The starting design was a helical minibinder of 89 residues, set against a TipAS antibiotic-recognition domain-containing protein from Eubacteriales. All structures and binding outcomes here came from computation, and none was measured.

The target sequence: MKGIVEQTELLTKHLTADLSRDTASPEVQEAVSNLIAFCEENNKGIDMGENYWPFTAESYQSNPIYIEVNDRKYGVGASKFIGNAIKEYIDRR

The starting binder: DRKTEGLREAVRPVVVALRSGSPSEILGGILFYAKSVAYLFGDDPEIVKIALEILREAIEKYGGDLSDEEYKEALELFKEAIEEYEASQ

Folding the sequences together gives this model.
Amino acid sequence: MKGIVEQTELLTKHLTADLSRDTASPEVQEAVSNLIAFCEENNKGIDMGENYWPFTAESYQSNPIYIEVNDRKYGVGASKFIGNAIKEYIDRR
Amino acid sequence: DRKTEGLREAVRPVVVALRSGSPSEILGGILFYAKSVAYLFGDDPEIVKIALEILREAIEKYGGDLSDEEYKEALELFKEAIEEYEASQ
């Protein structure tokens, strides 16, 4: 199976299943860790630099195209929820 | 337009990395940019063309420390990442 986009969407759908949840909750943090781990596996251990995930979180939180696309796919507020979950994850690391 | 604005925001990690001089940050920025393009717009050839132009401009403006070989590698990494997305559809 080589569905990188398909698996990314599956993991994102799991992460955004209930947008009312606390992004710091164990359930949300497990979901976002699976998404991050999958992304890092697809880069085959290439050191992506210290700014990759902070920029990713910022993009979900504030890039208008990220918000438009992800909110359409996963629900109003989903993009910011994803960004907040990523930021919580990297802050806790 | 909104798509071009989003792409210029998405290329910012590359710009920041070019100014810092870290090779790993440059690679990460390019991968981030390629993923942003592929994930948000799929295989729209018009968007990929615009995204490549924006990337070339960023490297030409801020990549003064890059050798010609490193410049070619950066563009190839972007193209390879886009192709990997297309193969995974």
């Amino acid at each position: 199976m080589k569905g990188i986009v398909e698996q990314t969407e599956l993991l994102t759908k799991h992460l955004t299943a209930d947008l009312s949840r606390d992004t710091a909750s164990p359930e949300v943090q497990e979901a976002v860790s699976n998404l991050i781990a999958f992304c890092e596996e697809n880069n085959k251990g290439i050191d992506m630099g210290e700014n990759y995930w902070p920029f990713t979180a910022e993009s979900y939180q504030s890039n208008p195209i990220y918000i438009e696309v992800n909110d359409r796919k996963y629900g109003v507020g989903a993009s910011k929820f994803i960004g907040n979950a990523i930021k919580e994850y990297i802050d806790r690391r | 337009d909104r798509k071009t604005e989003g792409l210029r925001e998405a290329v910012r990690p590359v710009v920041v990395a070019l100014r810092s001089g870290s090779p790993s940050e440059i690679l990460g920025g390019i991968l981030f940019y390629a993923k942003s393009v592929a994930y948000l717009f799929g295989d729209d050839p018009e968007i990929v063309k615009i995204a490549l132009e924006i990337l070339r401009e960023a490297i030409e403006k801020y990549g003064g420390d890059l050798s010609d070989e490193e410049y070619k590698e950066a563009l190839e990494l972007f193209k390879e990442a886009i192709e990997e997305y297309e193969a995974s559809q």

The binder's second helix made most of the contacts. Its Phe32 lay against the target's Tyr52, Phe55 and Thr56, its Ser36 hydrogen-bonded to Tyr66, and its Leu40 rested on Ile65, Tyr66 and Val69. The first helix reached the target's Phe55 and Asn63, and the fourth lay near the target's N-terminus.

The first candidate changed arginine 2 to glutamate and lysine 35 to glutamine. Predicted binding was reduced, and the starting design remained the running best. Arg2 had grazed the target's Ile65, and Lys35 had leaned on its Cys39. Both swaps removed positive charge, but the variant could not be placed reliably, so its contacts offered no explanation.

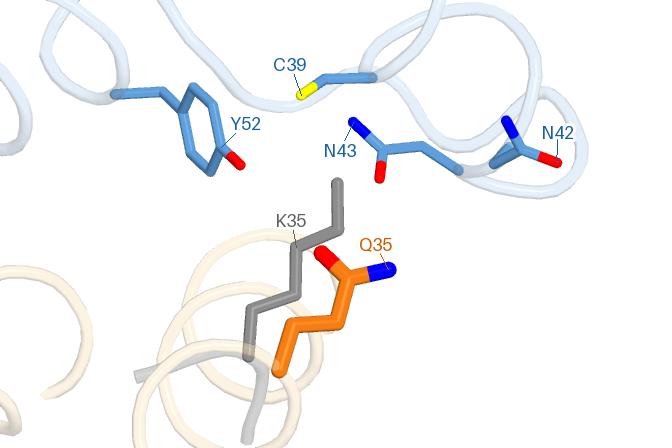
Lysine 35 to glutamine near the target's Cys39, Asn43 and Tyr52, with the old side chain gray, the new one orange and target residues blue. Dashes in these pictures mark polar contacts in a single prediction; the text goes by what most predictions agree on, which may be fewer bonds.

Once tyrosine 39 to glycine and phenylalanine 41 to leucine were introduced, the modelled interaction weakened, and both were dropped. Tyr39 had touched the target's Thr8 and hydrogen-bonded to its Tyr74, while Phe41 had met its Ile65. The new placement was uncertain, though glycine can supply neither a ring nor a hydroxyl and tends to loosen helices.

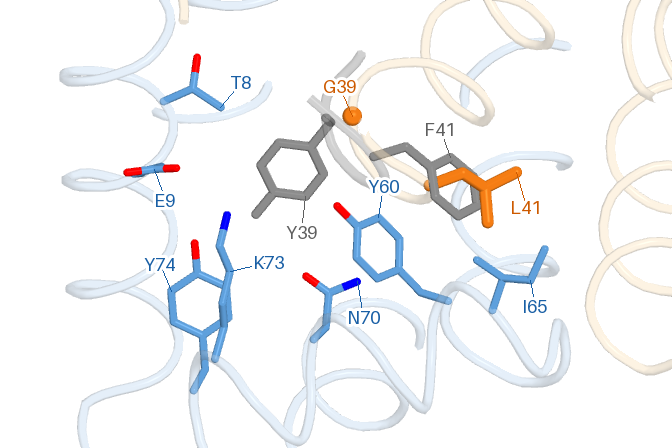
Tyrosine 39 to glycine and phenylalanine 41 to leucine, with the target's Thr8, Ile65 and Tyr74.

The variant with glycine 6 to serine and leucine 27 to arginine was seemingly a stronger binder in the model, and became the running best. Ser6 exchanged glycine's backbone hydrogen bond to the target's Asn63 for contact with Ile65. Arg27 still lay on the target's Ile46 and added a hydrogen bond to the Asp47 backbone, while the binder's Glu25 engaged the target's Gly49, Glu50 and Asn51. Either swap could have been responsible.

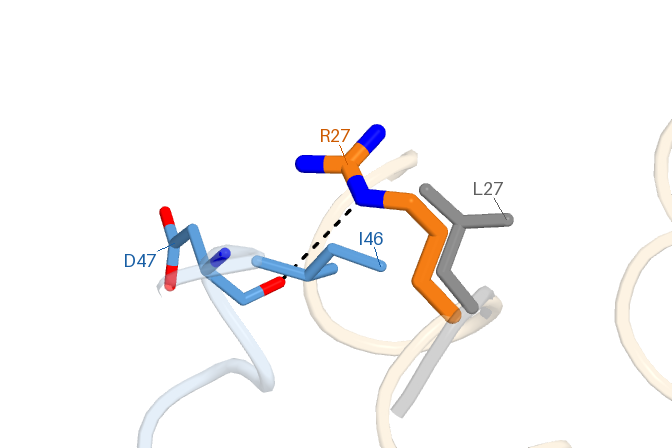
Leucine 27 to arginine, beside the target's Ile46 and Asp47.

Alanine 10 to leucine was a predicted improvement for binding, and was carried forward. Alanine had made no lasting contact, whereas leucine brushed the target's Ser59, Asn63 and Tyr66. The binder's Glu9 and Lys35 gained hydrogen bonds to the target's Asn63 and Asn43, although contacts with its Ile46 faded. The larger side chain may have helped by reseating the binder.

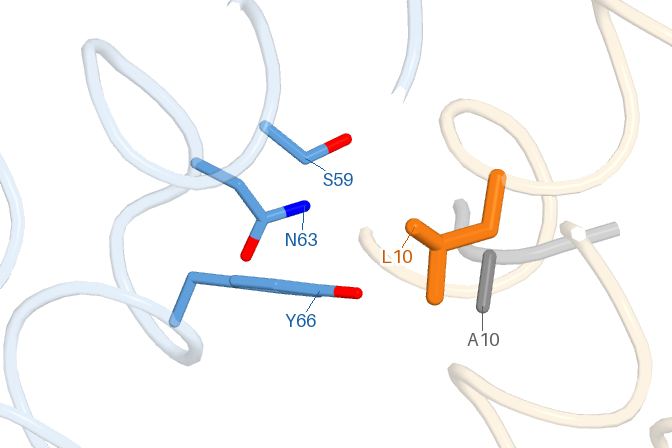
Alanine 10 to leucine, near the target's Ser59, Asn63 and Tyr66.

According to the prediction, leucine 40 to valine made the binder worse at holding the target, so leucine stayed. Valine kept the target's Ile65 and Tyr66 but lost Val69, and the new hydrogen bonds from the binder's Glu9 and Lys35 disappeared. In this setting, the shorter side chain probably filled the hydrophobic patch less well.

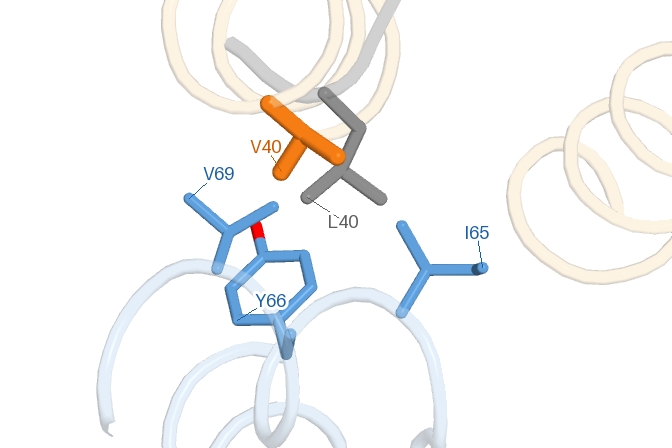
Leucine 40 to valine, against the target's Ile65, Tyr66 and Val69.

Under leucine 10 to glutamine, proline 13 to tryptophan and alanine 87 to valine, computed binding was far worse, and none was kept. Gln10 brushed the same residues as leucine, Trp13 extended from the target's Phe55 to Glu58, and Val87 lost a faint contact with the target's Met1. Polarity at 10 or bulk at 13 might have been costly, but their effects could not be separated.

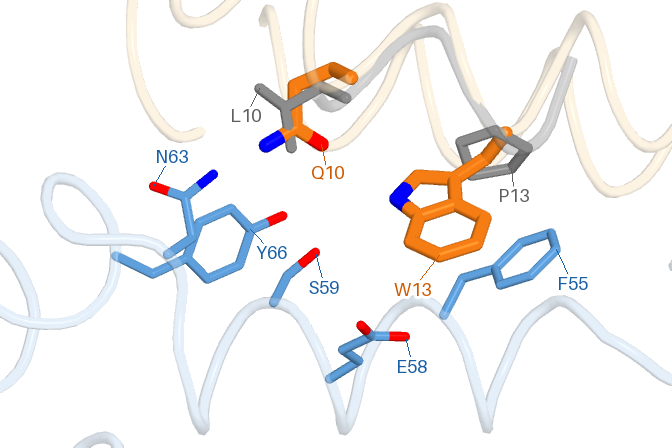
Proline 13 to tryptophan and leucine 10 to glutamine, with the target's Phe55, Glu58 and Tyr66.

Predicted binding after serine 24 to arginine and glutamate 84 to aspartate was improved, giving a new running best. Serine had simply touched the target's Asp47; arginine also reached Gly49 and formed salt bridges with Asp47 and Glu50. Position 84 moved from skimming the target's Met1 and Ile4 to a salt bridge with its Lys44. Both swaps paired opposite charges along one target loop, a plausible shared source of the gain.

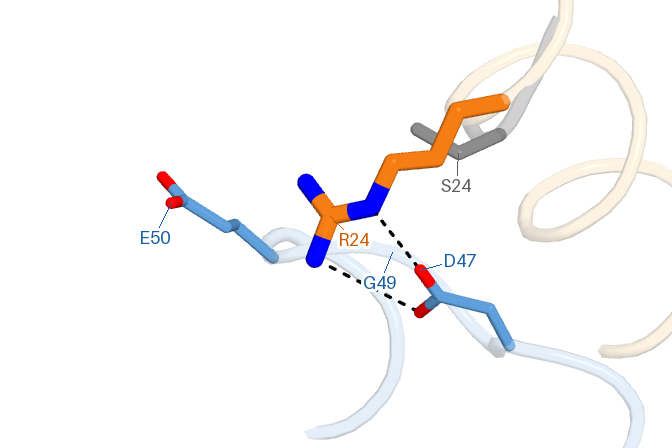
Serine 24 to arginine, facing the target's Asp47, Gly49 and Glu50.

With glutamate 25 to asparagine and phenylalanine 32 to valine, the modelled interaction weakened sharply, and the pair was discarded. Asn25 hydrogen-bonded to the target's Glu50 but gave up Gly49 and Asn51. Val32 retained the target's Tyr52 while losing Phe55 and Thr56. Both replacements were smaller, and may have lacked the necessary reach.

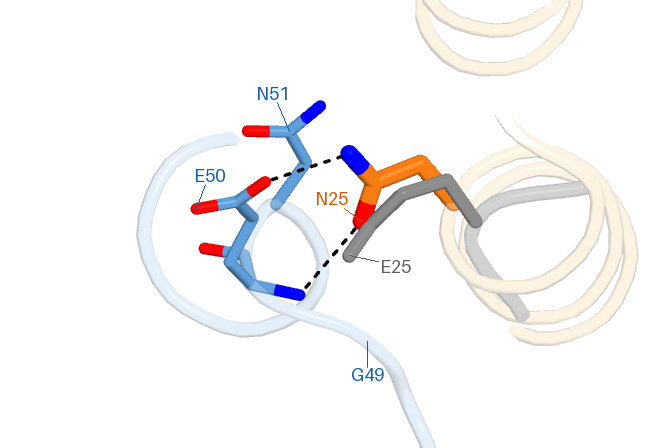
Glutamate 25 to asparagine, by the target's Gly49, Glu50 and Asn51.

The variant carrying glutamate 25 to tyrosine and leucine 31 to isoleucine modelled as a much weaker binder, and was set aside. Tyr25 lay against the target's Glu50 and Asn51 without glutamate's hydrogen bonds, while position 31 shifted from the target's Ile46 to Met48 and Tyr52. Surface contact perhaps could not replace those bonds, though isoleucine may also have contributed.

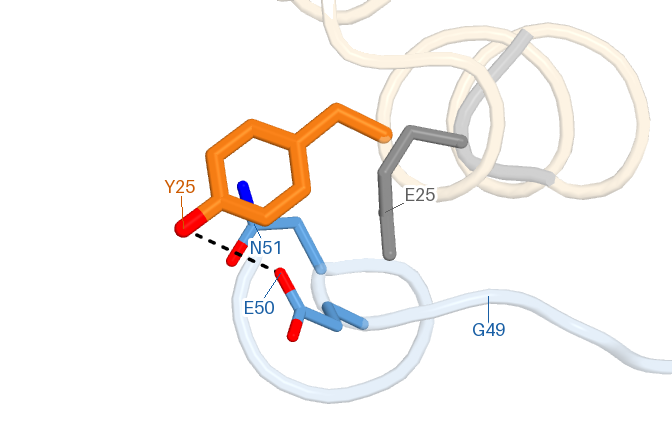
Glutamate 25 to tyrosine, by the target's Gly49, Glu50 and Asn51.

Together, leucine 10 to histidine and proline 13 to glutamine were a large predicted setback, leaving the running best unchanged. The new residues met the same target partners, Tyr66 and Phe55 respectively, but a hydrogen bond that the binder's Ser6 had been making to the target's Asn63 was lost. Polar side chains may have suited those aromatic surfaces poorly.

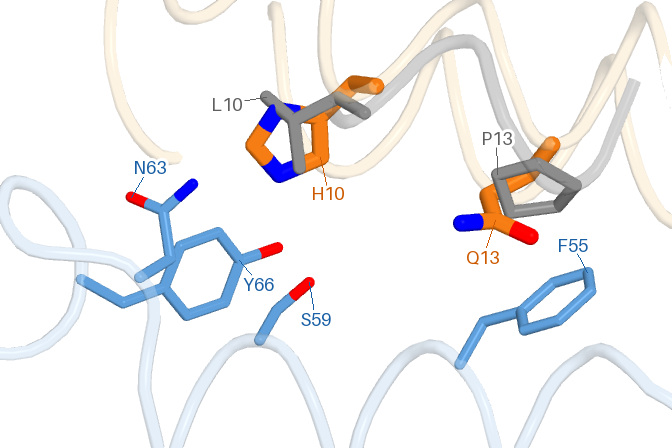
Leucine 10 to histidine and proline 13 to glutamine, with the target's Phe55 and Tyr66.

According to the prediction, glutamate 25 to methionine made the binder much worse at holding the target, so glutamate stayed. Met25 offered only a backbone hydrogen bond to the target's Asn51. The binder's Arg24 lost its salt bridge to Glu50, and Ser6 came away from the target. This lone swap suggested that glutamate's length and carboxylate together anchored the loop, consistent with the asparagine and tyrosine candidates.

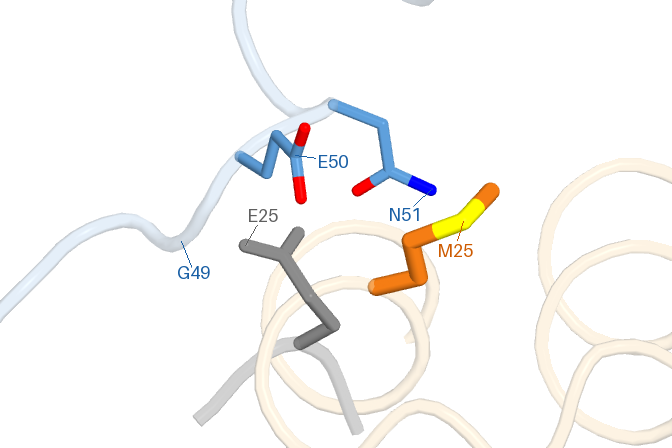
Glutamate 25 to methionine, by the target's Gly49, Glu50 and Asn51.

Under glutamine 89 to leucine, computed binding was essentially unaffected, and the swap was not adopted. Leucine settled against the target's Val5, which glutamine had only skimmed. Hydrophobic contact at the binder's probably mobile tip seemed to be worth little.

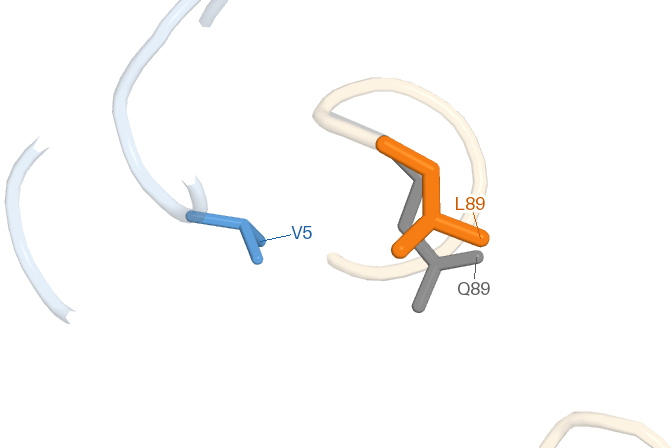
Glutamine 89 to leucine, next to the target's Val5.

After leucine 40 to isoleucine, phenylalanine 41 to methionine and serine 88 to leucine, predicted binding was greatly reduced, and all were dropped. Ile40 held the target's Ile65 but lost Tyr66 and Val69, Met41 left Ile65, and position 88 slid from the target's Val5 to Ile4. Thinner coverage of the hydrophobic patch was a likely cause.

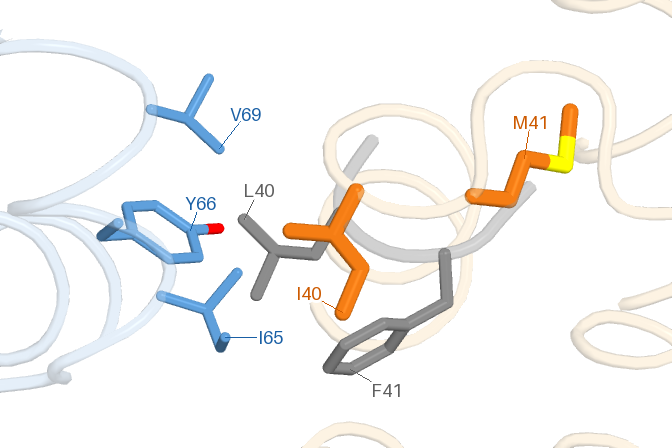
Leucine 40 to isoleucine and phenylalanine 41 to methionine, with the target's Ile65, Tyr66 and Val69.

Once serine 6 to alanine, arginine 24 to serine and the binder's isoleucine 47 to glutamate were introduced, the modelled interaction weakened, so the running best stood. Ala6 kept the target's Ile65 but not the Asn63 hydrogen bond. Ser24 lost arginine's salt bridges, and the binder's Asp84 parted from the target's Lys44. Position 47 stayed clear of the interface, so the missing polar links seemed the likelier explanation.

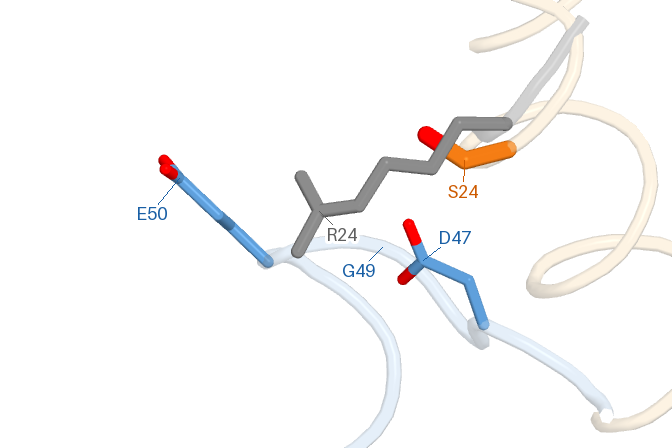
Arginine 24 to serine, facing the target's Asp47, Gly49 and Glu50.

The variant with proline 13 to isoleucine and leucine 40 to valine was seemingly no different as a binder in the model, and was not taken forward. Ile13 kept the target's Phe55 and added Asn51, and this time Val40 retained all of leucine's partners, including Val69. Hydrogen bonds to the target's Asn63 were lost, perhaps offsetting the extra packing. Valine's cost apparently depended on its surroundings.

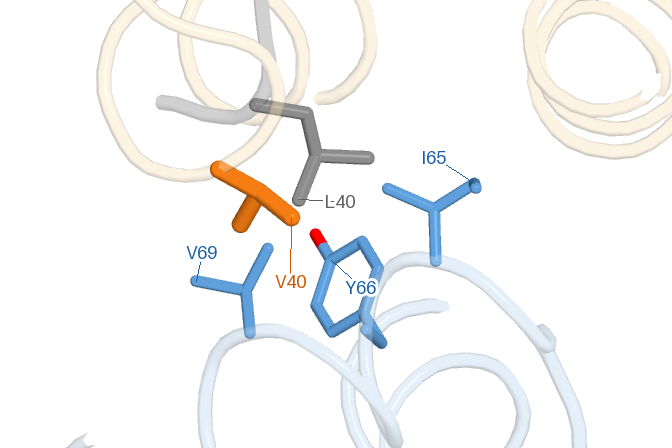
Leucine 40 to valine, against the target's Ile65, Tyr66 and Val69.

Phenylalanine 32 to glutamine was a major setback for predicted binding, and phenylalanine stayed. Glutamine still touched the target's Tyr52 and hydrogen-bonded to its backbone and to Thr56, but lost Phe55. The new bonds apparently could not replace a broad ring among aromatic neighbours, which also fitted the valine candidate.

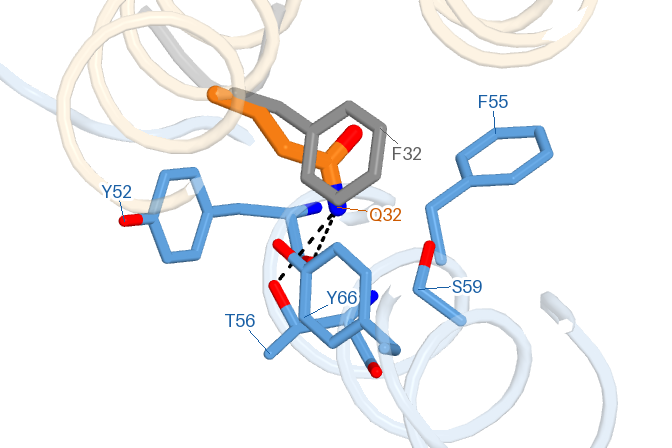
Phenylalanine 32 to glutamine, among the target's Tyr52, Phe55 and Thr56.

According to the prediction, glutamate 9 to leucine, proline 13 to alanine and alanine 17 to glycine made the binder better at holding the target, and all were kept. Leu9 gave up the hydrogen bond to the target's Asn63, merely grazing it and Pro64, so that bond was apparently dispensable. Position 17 remained out of contact. Ala13 stayed on the target's Phe55, joined by the binder's Arg12 and Val16. Removing proline may have relaxed the helix, though no single swap could be credited.

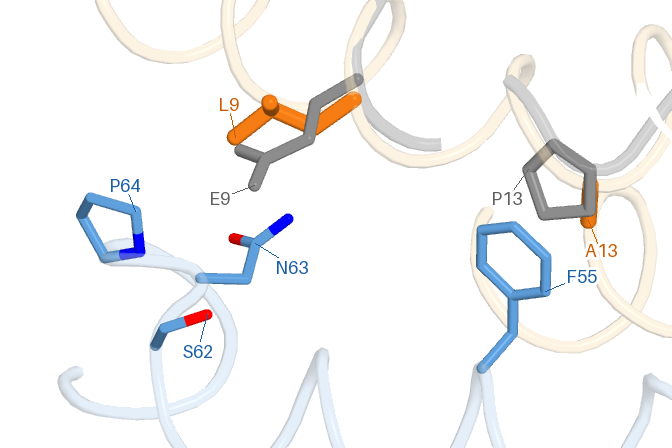
Glutamate 9 to leucine and proline 13 to alanine, with the target's Phe55, Asn63 and Pro64.

That candidate was the best overall, with a confidently modelled interface and far better predicted binding than the start. It carried Ser6, Leu9, Leu10, Ala13, Gly17, Arg24, Arg27 and Asp84.

The final sequence: DRKTESLRLLVRAVVVGLRSGSPREIRGGILFYAKSVAYLFGDDPEIVKIALEILREAIEKYGGDLSDEEYKEALELFKEAIEDYEASQ

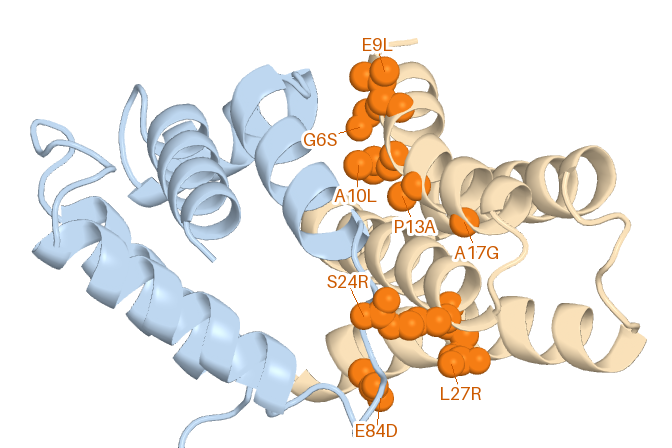
The final complex, with the target pale blue, the binder pale orange and the side chains that differ from the start as orange spheres.

What the predictions favored was a hydrophobic centre with polar anchors around it. In the centre, the binder needed an aromatic ring at 32 against the target's Tyr52, Phe55 and Thr56, and did best with Leu40 and Phe41 on the patch around the target's Ile65. The binder's Ser36 and Tyr39 added hydrogen bonds to the target's Tyr66 and Asn70. Leucine was preferred at binder position 10, and a modest nonpolar residue at 13.

Around that centre, the predictions favored the binder's Glu25 for hydrogen bonds to the target's Glu50 backbone and Asn51, Arg24 opposite Asp47 and Glu50, Asp84 opposite Lys44, and Ser6 by Asn63. The binder's Arg2 and Arg12 ended up paired with the target's Glu68 and Glu58. The predictions argued most clearly against replacing Glu25 or Phe32 and, less directly, against polar residues at 10, bulky or polar ones at 13, and any loss of coverage around 39 to 41.